A nanobody against the acylphosphatase from Pirellulaceae: working through the changes design by design

The target is an acylphosphatase from Pirellulaceae, and the binder is a nanobody. Residues are numbered sequentially along each chain.

Target sequence: MSAPTTAKQYEVYYSGRVQGVGFRANARHISRRYVVTGFVRNLPDGRVHLLAEGEKEHVEQFLADIADSMAGNITAAHQSTAPASGKYVAFSIA

Starting nanobody: QVQLVESGGGLVQAGGSLRLSCGASGTIDSLYRMGWYRQASGKQRELVASILKSGSTLYADSVKGRFTISRDNAKNTVYLQMNSLKPEDTAVYYCKALQFIDDAPYRYWGQGTQVTVSS

Computed backbone of the complex, before any changes:
Amino acid sequence: MSAPTTAKQYEVYYSGRVQGVGFRANARHISRRYVVTGFVRNLPDGRVHLLAEGEKEHVEQFLADIADSMAGNITAAHQSTAPASGKYVAFSIA
Amino acid sequence: QVQLVESGGGLVQAGGSLRLSCGASGTIDSLYRMGWYRQASGKQRELVASILKSGSTLYADSVKGRFTISRDNAKNTVYLQMNSLKPEDTAVYYCKALQFIDDAPYRYWGQGTQVTVSS
Repeated sequence: MSAPTTAKQYEVYYSGRVQGVGFRANARHISRRYVVTGFVRNLPDGRVHLLAEGEKEHVEQFLADIADSMAGNITAAHQSTAPASGKYVAFSIA
Repeated sequence: QVQLVESGGGLVQAGGSLRLSCGASGTIDSLYRMGWYRQASGKQRELVASILKSGSTLYADSVKGRFTISRDNAKNTVYLQMNSLKPEDTAVYYCKALQFIDDAPYRYWGQGTQVTVSS
């Protein structure tokens, strides 16, 4: 039986015309195609904050779809990674 | 700037195979994702397959098991092997790339190559 998978946490801050344009709804819609947990939320400074946990390949494809679908709106996507916290049970709008 | 050039389209009988190629040139460092979309006459453009720089792949349900996407990073080329072709696969096939420059995403499209599958 295989050892536990290596789950990752990706944290991304999106700048640009990213609030009020359906960004969070789009991210949640996309998340249904992947095995990912976490959240997406608007920040008071105008950015969108996204945190996603799951297997590296699943999360990377998820983030690529978001970047592709929102490319006309995103001026910067600052990303960091860490081991998954394991504390999220679904991907939700926060 | 990135330029994408598709090749390998043509006319083929149902049940046949074709292999599409898409070569990328220009400022091609860090092309993050490459893939194929298709547009049949009178239809919206739809995803066929995509592949990340890491090798991770994604397929539309309609082509799973018949089409295979692959990537040659040394040649900056993505391929679509299309087997067991059906008349409903008839479309213009477009190559697409996603690139990050200074953390900003950019999308690029090829001009398309026609695939026609006769019954």

The structures and the effects on binding described here were all computed with a model, not measured in a lab.

The first design made one change, Ala104Gly, in CDR3 (the third binding loop). Modeling suggested that, upon Ala104Gly, the binder lost a great deal of affinity for the target. In the reference, Ala104 packed against target Thr75. With glycine, the model no longer settled on a dependable placement, so there were no new contacts to read. Glycine has no side chain to fill that spot and makes a loop more flexible, which may be why. The starting nanobody stayed the reference.

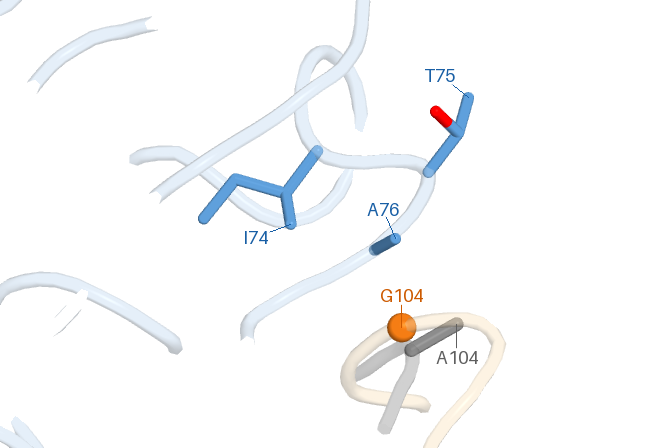
Close-up of Ala104Gly near target Ile74, Thr75 and Ala76, with the old side chain in gray, the new one in orange and the target's residues in blue. These views use one predicted model apiece and draw its polar contacts as dashes; the discussion ignores those that don't recur across predictions.

Next came Arg33Tyr in CDR1 together with Ala104Gln in CDR3. Binding to the target was what the model assessed for this pair, and the variant was predicted to bind far less strongly than the reference. Arg33 had formed salt bridges with target Asp65 and Asp68 and packed on Ala64 and Asp65. Tyrosine is uncharged and can't replace those salt bridges, a likely part of the problem, but the glutamine came along too and the binding pose was again unreliable. The reference was unchanged.

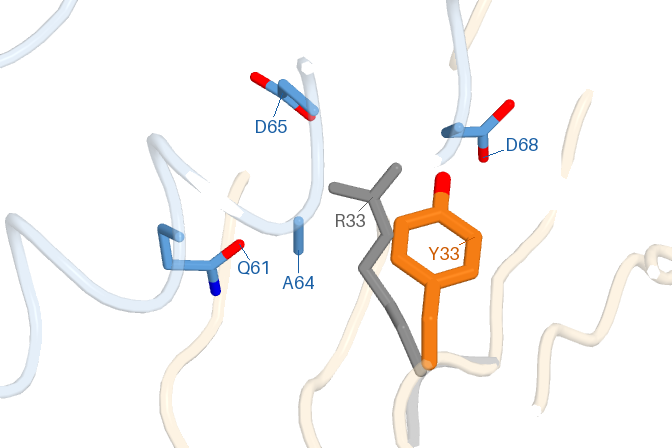
Close-up of Arg33Tyr laid onto the earlier design's pose, with target Gln61, Ala64, Asp65 and Asp68.

The third design combined Leu52Pro in CDR2 with Leu98Ile in CDR3. Note re Leu52Pro plus Leu98Ile: the pair was predicted to weaken affinity for the target severely. Leu52 had packed on target Glu60 and Gln61, and Leu98 on Ala64, Ala67 and Asp68. No trustworthy pose came out for the variant. Proline is rigid and may not have suited the CDR2 loop, though this design can't separate the two changes. The starting nanobody remained the reference.

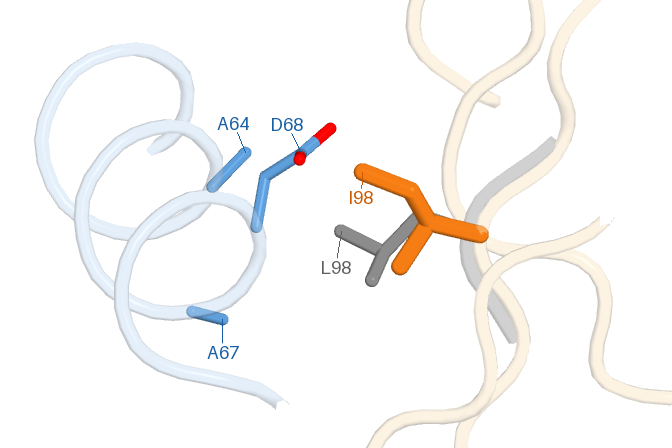
Close-up of Leu98Ile laid onto the earlier design's pose, with target Ala64, Ala67 and Asp68.

Then Arg33Leu was paired with Leu52His. Swap in both and the binder ended up, by prediction, a much weaker binder. Leucine is greasy and uncharged, so the salt bridges from position 33 to target Asp65 and Asp68 were no longer possible, while histidine took the place of a leucine that had packed on Glu60 and Gln61. Either could have hurt; the model found no convincing pose to tell us more. The reference stood.

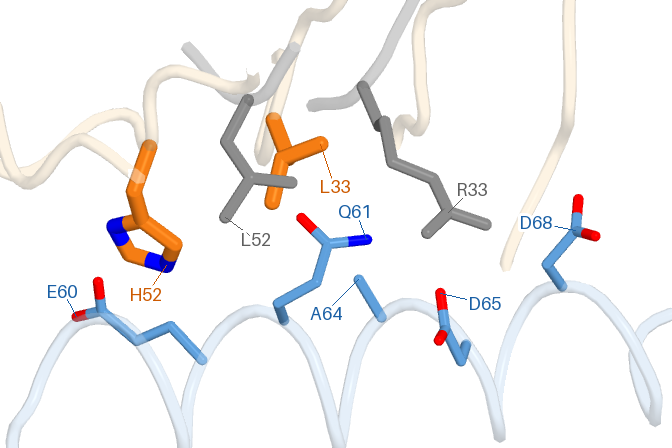
Close-up of Arg33Leu and Leu52His, with target Glu60, Gln61, Ala64, Asp65 and Asp68.

The fifth design put two phenylalanines into CDR2: Ser54Phe and Leu58Phe. This variant of the binder lost affinity in the model, plainly but not catastrophically. Ser54 had only brushed target Glu60, and Phe54 held no lasting contact. Leu58 had lightly touched Tyr34 and Gln61, whereas Phe58 packed on the target's Arg33, Tyr34 and Gln61, and the binder's Lys96 also gained packing on Asp68. More contact, yet a worse prediction: the contacts don't explain it. The reference was kept.

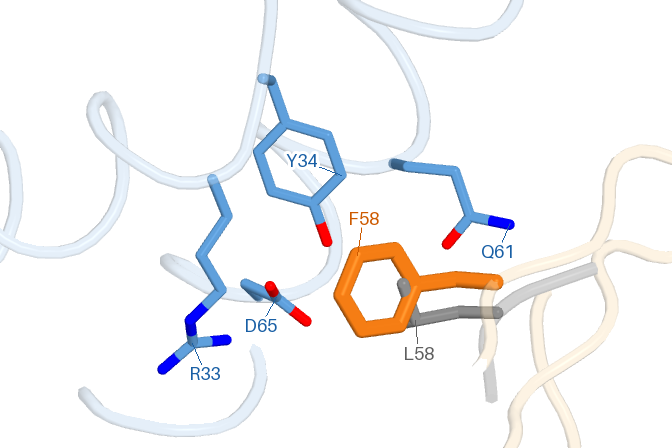
Close-up of Leu58Phe, with target Arg33, Tyr34, Gln61 and Asp65.

Leu58Thr in CDR2 and Leu98Val in CDR3 were tried together next. If Leu58Thr and Leu98Val went ahead, the model expected the reference to be the better binder of the target by a wide margin. Leu58 made only light contact with Tyr34 and Gln61, but Leu98 packed on Ala64, Ala67 and Asp68. Valine is smaller than leucine and may have filled that patch less well. With no reliable pose and two changes at once, that remains a guess. The reference didn't move.

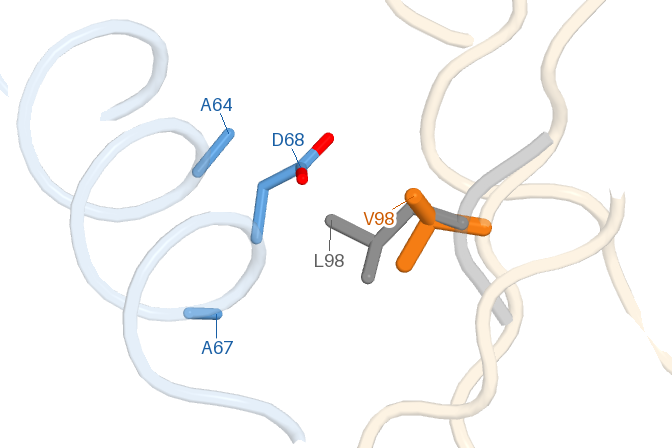
Close-up of Leu98Val laid onto the earlier design's pose, with target Ala64, Ala67 and Asp68.

After that came a single CDR2 change, Ser56Gly. Modeling suggested that, upon Ser56Gly, the binder gained affinity for the target. Ser56 had packed on target Glu57 and hydrogen-bonded to Gln61 through both its side chain and its backbone; Gly56 only grazed those two residues. On paper that is a loss of contacts, so they don't account for the gain. This variant became the new reference.

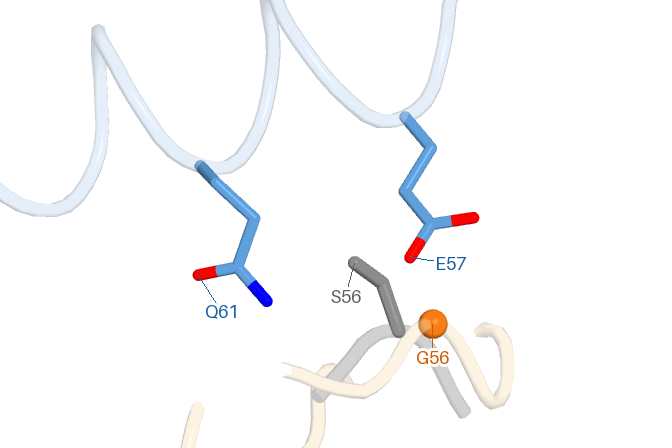
Close-up of Ser56Gly, with target Glu57 and Gln61.

On top of that, Thr57Ile in CDR2 was combined with Asp103Gly in CDR3. Binding to the target was assessed for the pair, and the variant was predicted to bind more strongly than the reference. Position 57 stayed marginal, going from light touches on Glu57 and Gln61 to Gln61 alone. Asp103 had packed on Ala76 and Ala77; Gly103 gave that up but kept the backbone-to-backbone hydrogen bond with Ala77. Perhaps a charged side chain was of little use beside two alanines, but the credit can't be divided. Both changes were carried forward.

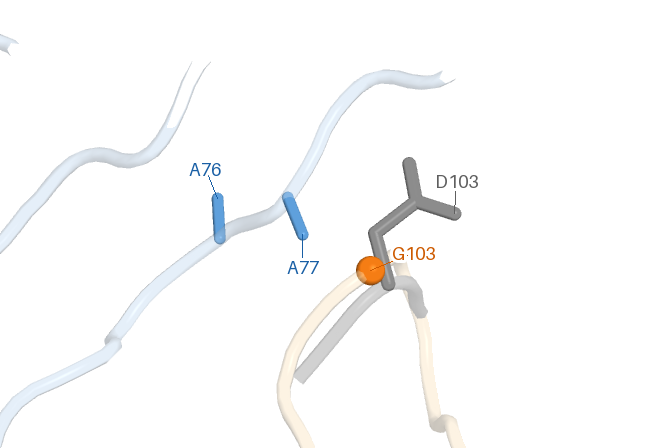
Close-up of Asp103Gly, with target Ala76 and Ala77.

Leu52Ile was then tested alone in CDR2. Note re Leu52Ile: it was predicted to weaken affinity for the target drastically. Leu52 packed on target Glu60 and Gln61, and isoleucine is just as greasy and the same size, only branched differently. The likely inference is that side-chain shape matters here, though the model gave no dependable pose to confirm it. The reference stayed put.

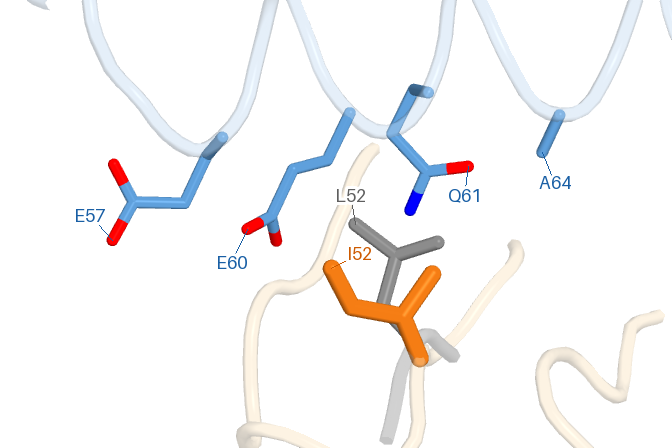
Close-up of Leu52Ile, with target Glu57, Glu60, Gln61 and Ala64.

The next design joined Tyr32Ala in CDR1 to Ser54Tyr in CDR2. Swap in both and the binder ended up a far weaker one, according to the model. Tyr32 packed on target Ala64, and alanine leaves little side chain to do that. Ser54, which in this reference hydrogen-bonded to Glu60, became a bulky aromatic. Either may have contributed, and the pose was too uncertain to say which. The reference was retained.

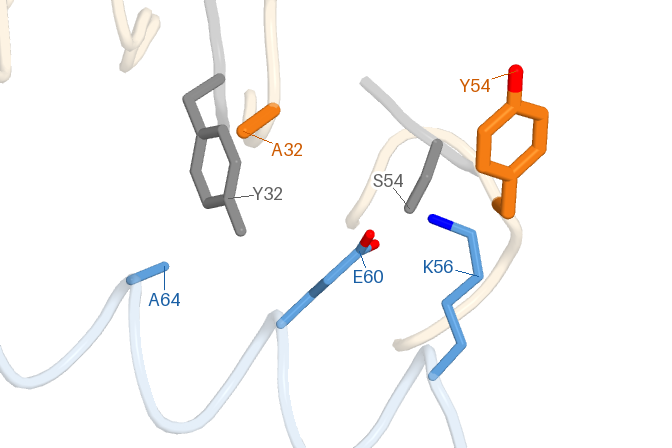
Close-up of Ser54Tyr and Tyr32Ala, with target Lys56, Glu60 and Ala64.

Two neighbors in CDR3 were changed next: Asp102Asn and Gly103Tyr. This variant of the binder gained affinity in the model. Position 102 went from a faint touch on Ala76 to a faint touch on Thr75. Tyr103 packed on target Ala76 and His78 while keeping the backbone hydrogen bond with Ala77. An aromatic ring covering that strand is a plausible source of the gain, though Asp102Asn also removed a negative charge and wasn't tested apart. Both changes went into the new reference.

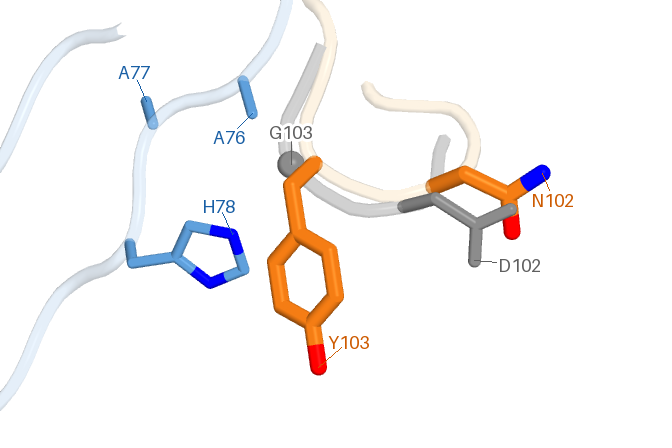
Close-up of Gly103Tyr and Asp102Asn, with target Ala76, Ala77 and His78.

Ser50Tyr in CDR2 and Pro105Ala in CDR3 followed. If Ser50Tyr and Pro105Ala went ahead, the reference was expected to be much the better binder of the target. Ser50 hydrogen-bonded to target Gln61, and Pro105 packed on Ala67, Ala71 and Ile74. Tyrosine is far bulkier than serine, and alanine offers less surface than proline, so both are suspects. No solid pose emerged, and the reference held.

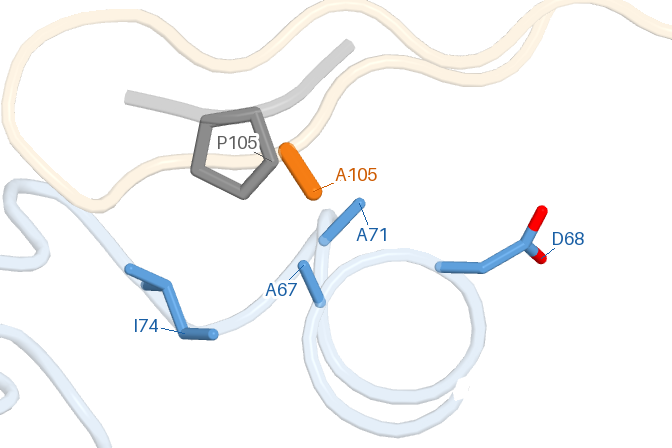
Close-up of Pro105Ala laid onto the earlier design's pose, with target Ala67, Asp68, Ala71 and Ile74.

Ser54Pro was a single change in CDR2. Modeling suggested that, upon Ser54Pro, the binder lost affinity for the target, a plain drop rather than a collapse. Ser54 had hydrogen-bonded to Glu60; Pro54 only skimmed Lys56 and Glu60. Proline's side chain can't hydrogen-bond, which probably explains at least some of the loss. The reference carried on.

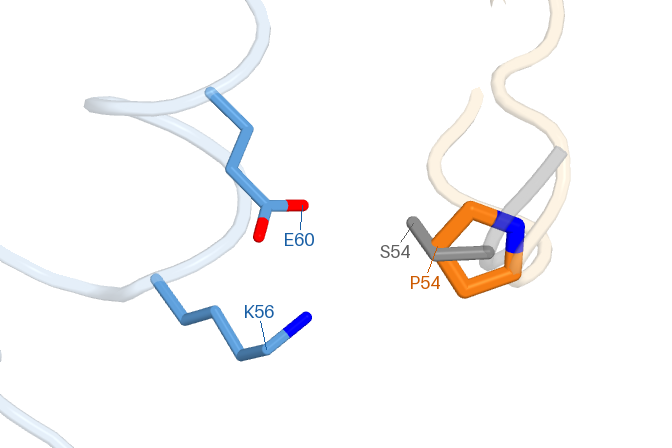
Close-up of Ser54Pro, with target Lys56 and Glu60.

Next, Ser50Ala in CDR2 was paired with Lys96Tyr in CDR3. Binding to the target was assessed for the pair, and the variant was predicted to bind far less strongly than the reference. Ala50 lost the hydrogen bond to Gln61. Tyr96 replaced a salt bridge to target Asp68 with a hydrogen bond and packing, and the binder's Tyr37 picked up a hydrogen bond to Asp68 while Leu98 stopped packing there. The new contacts seemingly didn't make up for the lost charge pairing and hydrogen bond, whose shares can't be separated. The reference stayed.

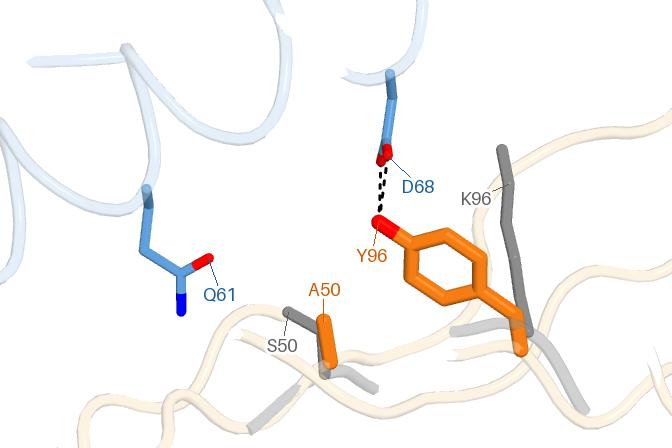
Close-up of Lys96Tyr and Ser50Ala, with target Gln61 and Asp68.

Asp29Ser, in CDR1, was tested alone. Note re Asp29Ser: it was predicted to leave affinity for the target about as it was. Neither residue had any lasting contact with the target, which fits the flat result. It was not carried forward.

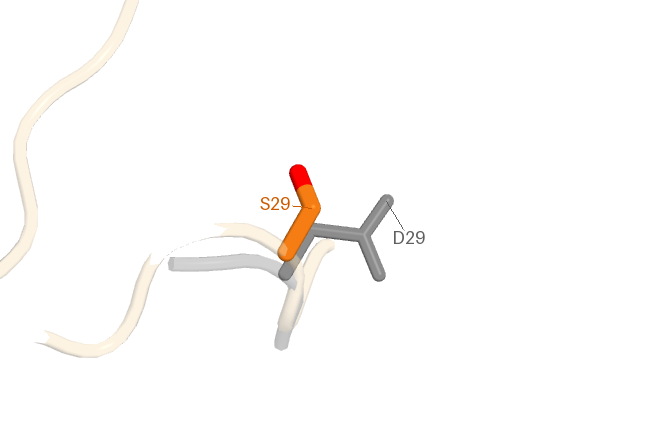
Close-up of Asp29Ser, where no target residue is close enough to be drawn.

Ser54Tyr then returned, this time with Pro105Tyr in CDR3. Swap in both and the binder ended up, by prediction, a much weaker binder. Tyr54 lost the hydrogen bond to Glu60 and just grazed Lys56. Tyr105 still packed on Ala67 and Ile74 but not Ala71, while Phe100 lost its packing on Ala67 and Ala104 its packing on Thr75. A bulky tyrosine may have disturbed its CDR3 neighbors. The reference was untouched.

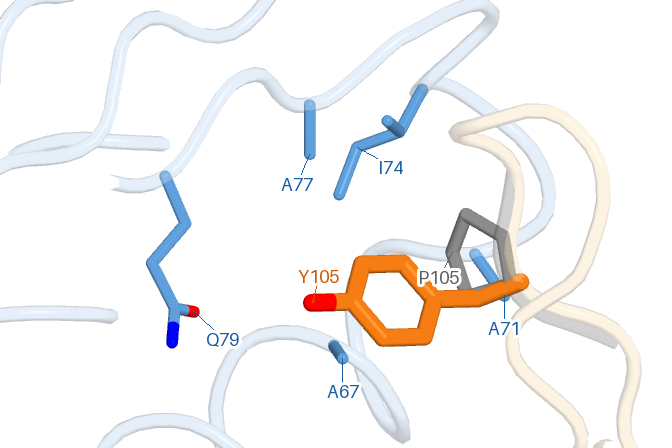
Close-up of Pro105Tyr, with target Ala67, Ala71, Ile74, Ala77 and Gln79.

Arg33Ile in CDR1 was combined with Ile57Tyr in CDR2. This variant of the binder lost a great deal of affinity in the model. Ile33 still packed on target Ala64, but the hydrogen bond to Gln61 and the salt bridges to Asp65 and Asp68 were gone, as expected when a positive charge is removed. Tyr57 lost even the light touch on Gln61. The charge loss looks the likelier culprit, though the pair wasn't split. The reference stood.

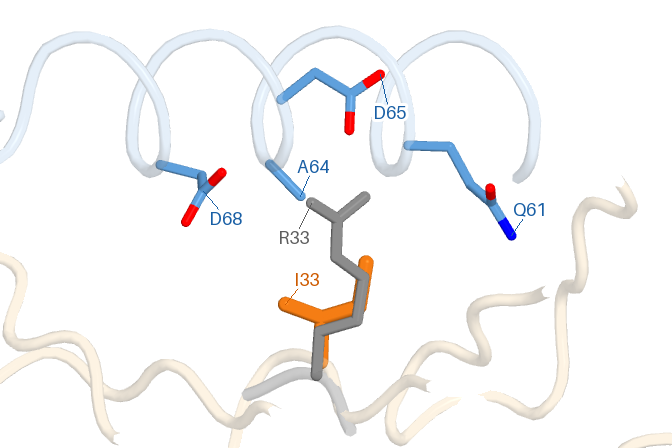
Close-up of Arg33Ile, with target Gln61, Ala64, Asp65 and Asp68.

The overall best was therefore the start plus Ser56Gly, Thr57Ile, Asp102Asn and Asp103Tyr, predicted to bind far more strongly than the starting nanobody.

Final nanobody: QVQLVESGGGLVQAGGSLRLSCGASGTIDSLYRMGWYRQASGKQRELVASILKSGGILYADSVKGRFTISRDNAKNTVYLQMNSLKPEDTAVYYCKALQFINYAPYRYWGQGTQVTVSS

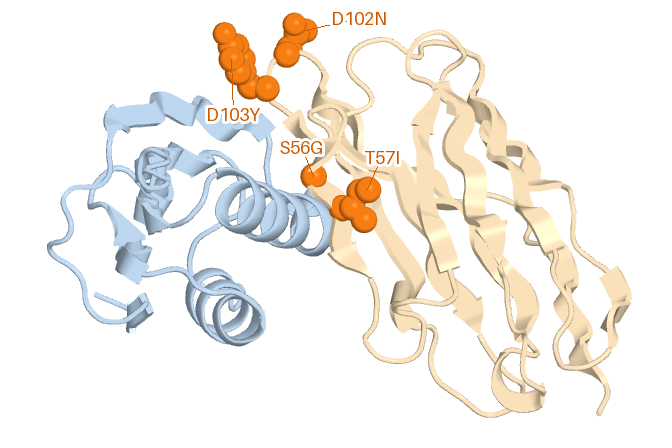
The whole final complex, target in pale blue and binder in pale orange, with the side chains that differ from the start as orange spheres.

So what does this target want from a binder? The predictions favor positive charge facing Asp65 and Asp68. Keep Arg33: tyrosine, leucine and isoleucine all came out far worse there, though always alongside another change. Lys96 also pairs with Asp68, and its one replacement, tested with Ser50Ala, did badly. Arg107 contacts Asp68 too but was never varied.

They also favor close-fitting, nonpolar side chains over the helix. Leu52 is the clearest case, since even isoleucine alone was heavily penalized. Leu98 and Pro105 look similarly demanding, but were only changed in pairs. Ala104 should stay small without shrinking to glycine; glutamine did poorly too, again in a pair. Tyr32 is probably worth keeping for Ala64.

In CDR2, small polar residues suit positions 50 and 54, which hydrogen-bond to Gln61 and Glu60. Proline at 54 was worse by itself, and the aromatics there fared no better in combination. Glycine at 56 is favored, for reasons the contacts don't reveal. At 103, an aromatic that packs on Ala76 and His78 looks best, with Asp102Asn possibly sharing the credit. Above all, avoid giving up charge opposite the aspartates, and don't assume that more contact means a better prediction: Leu58Phe added packing in a design that still came out worse.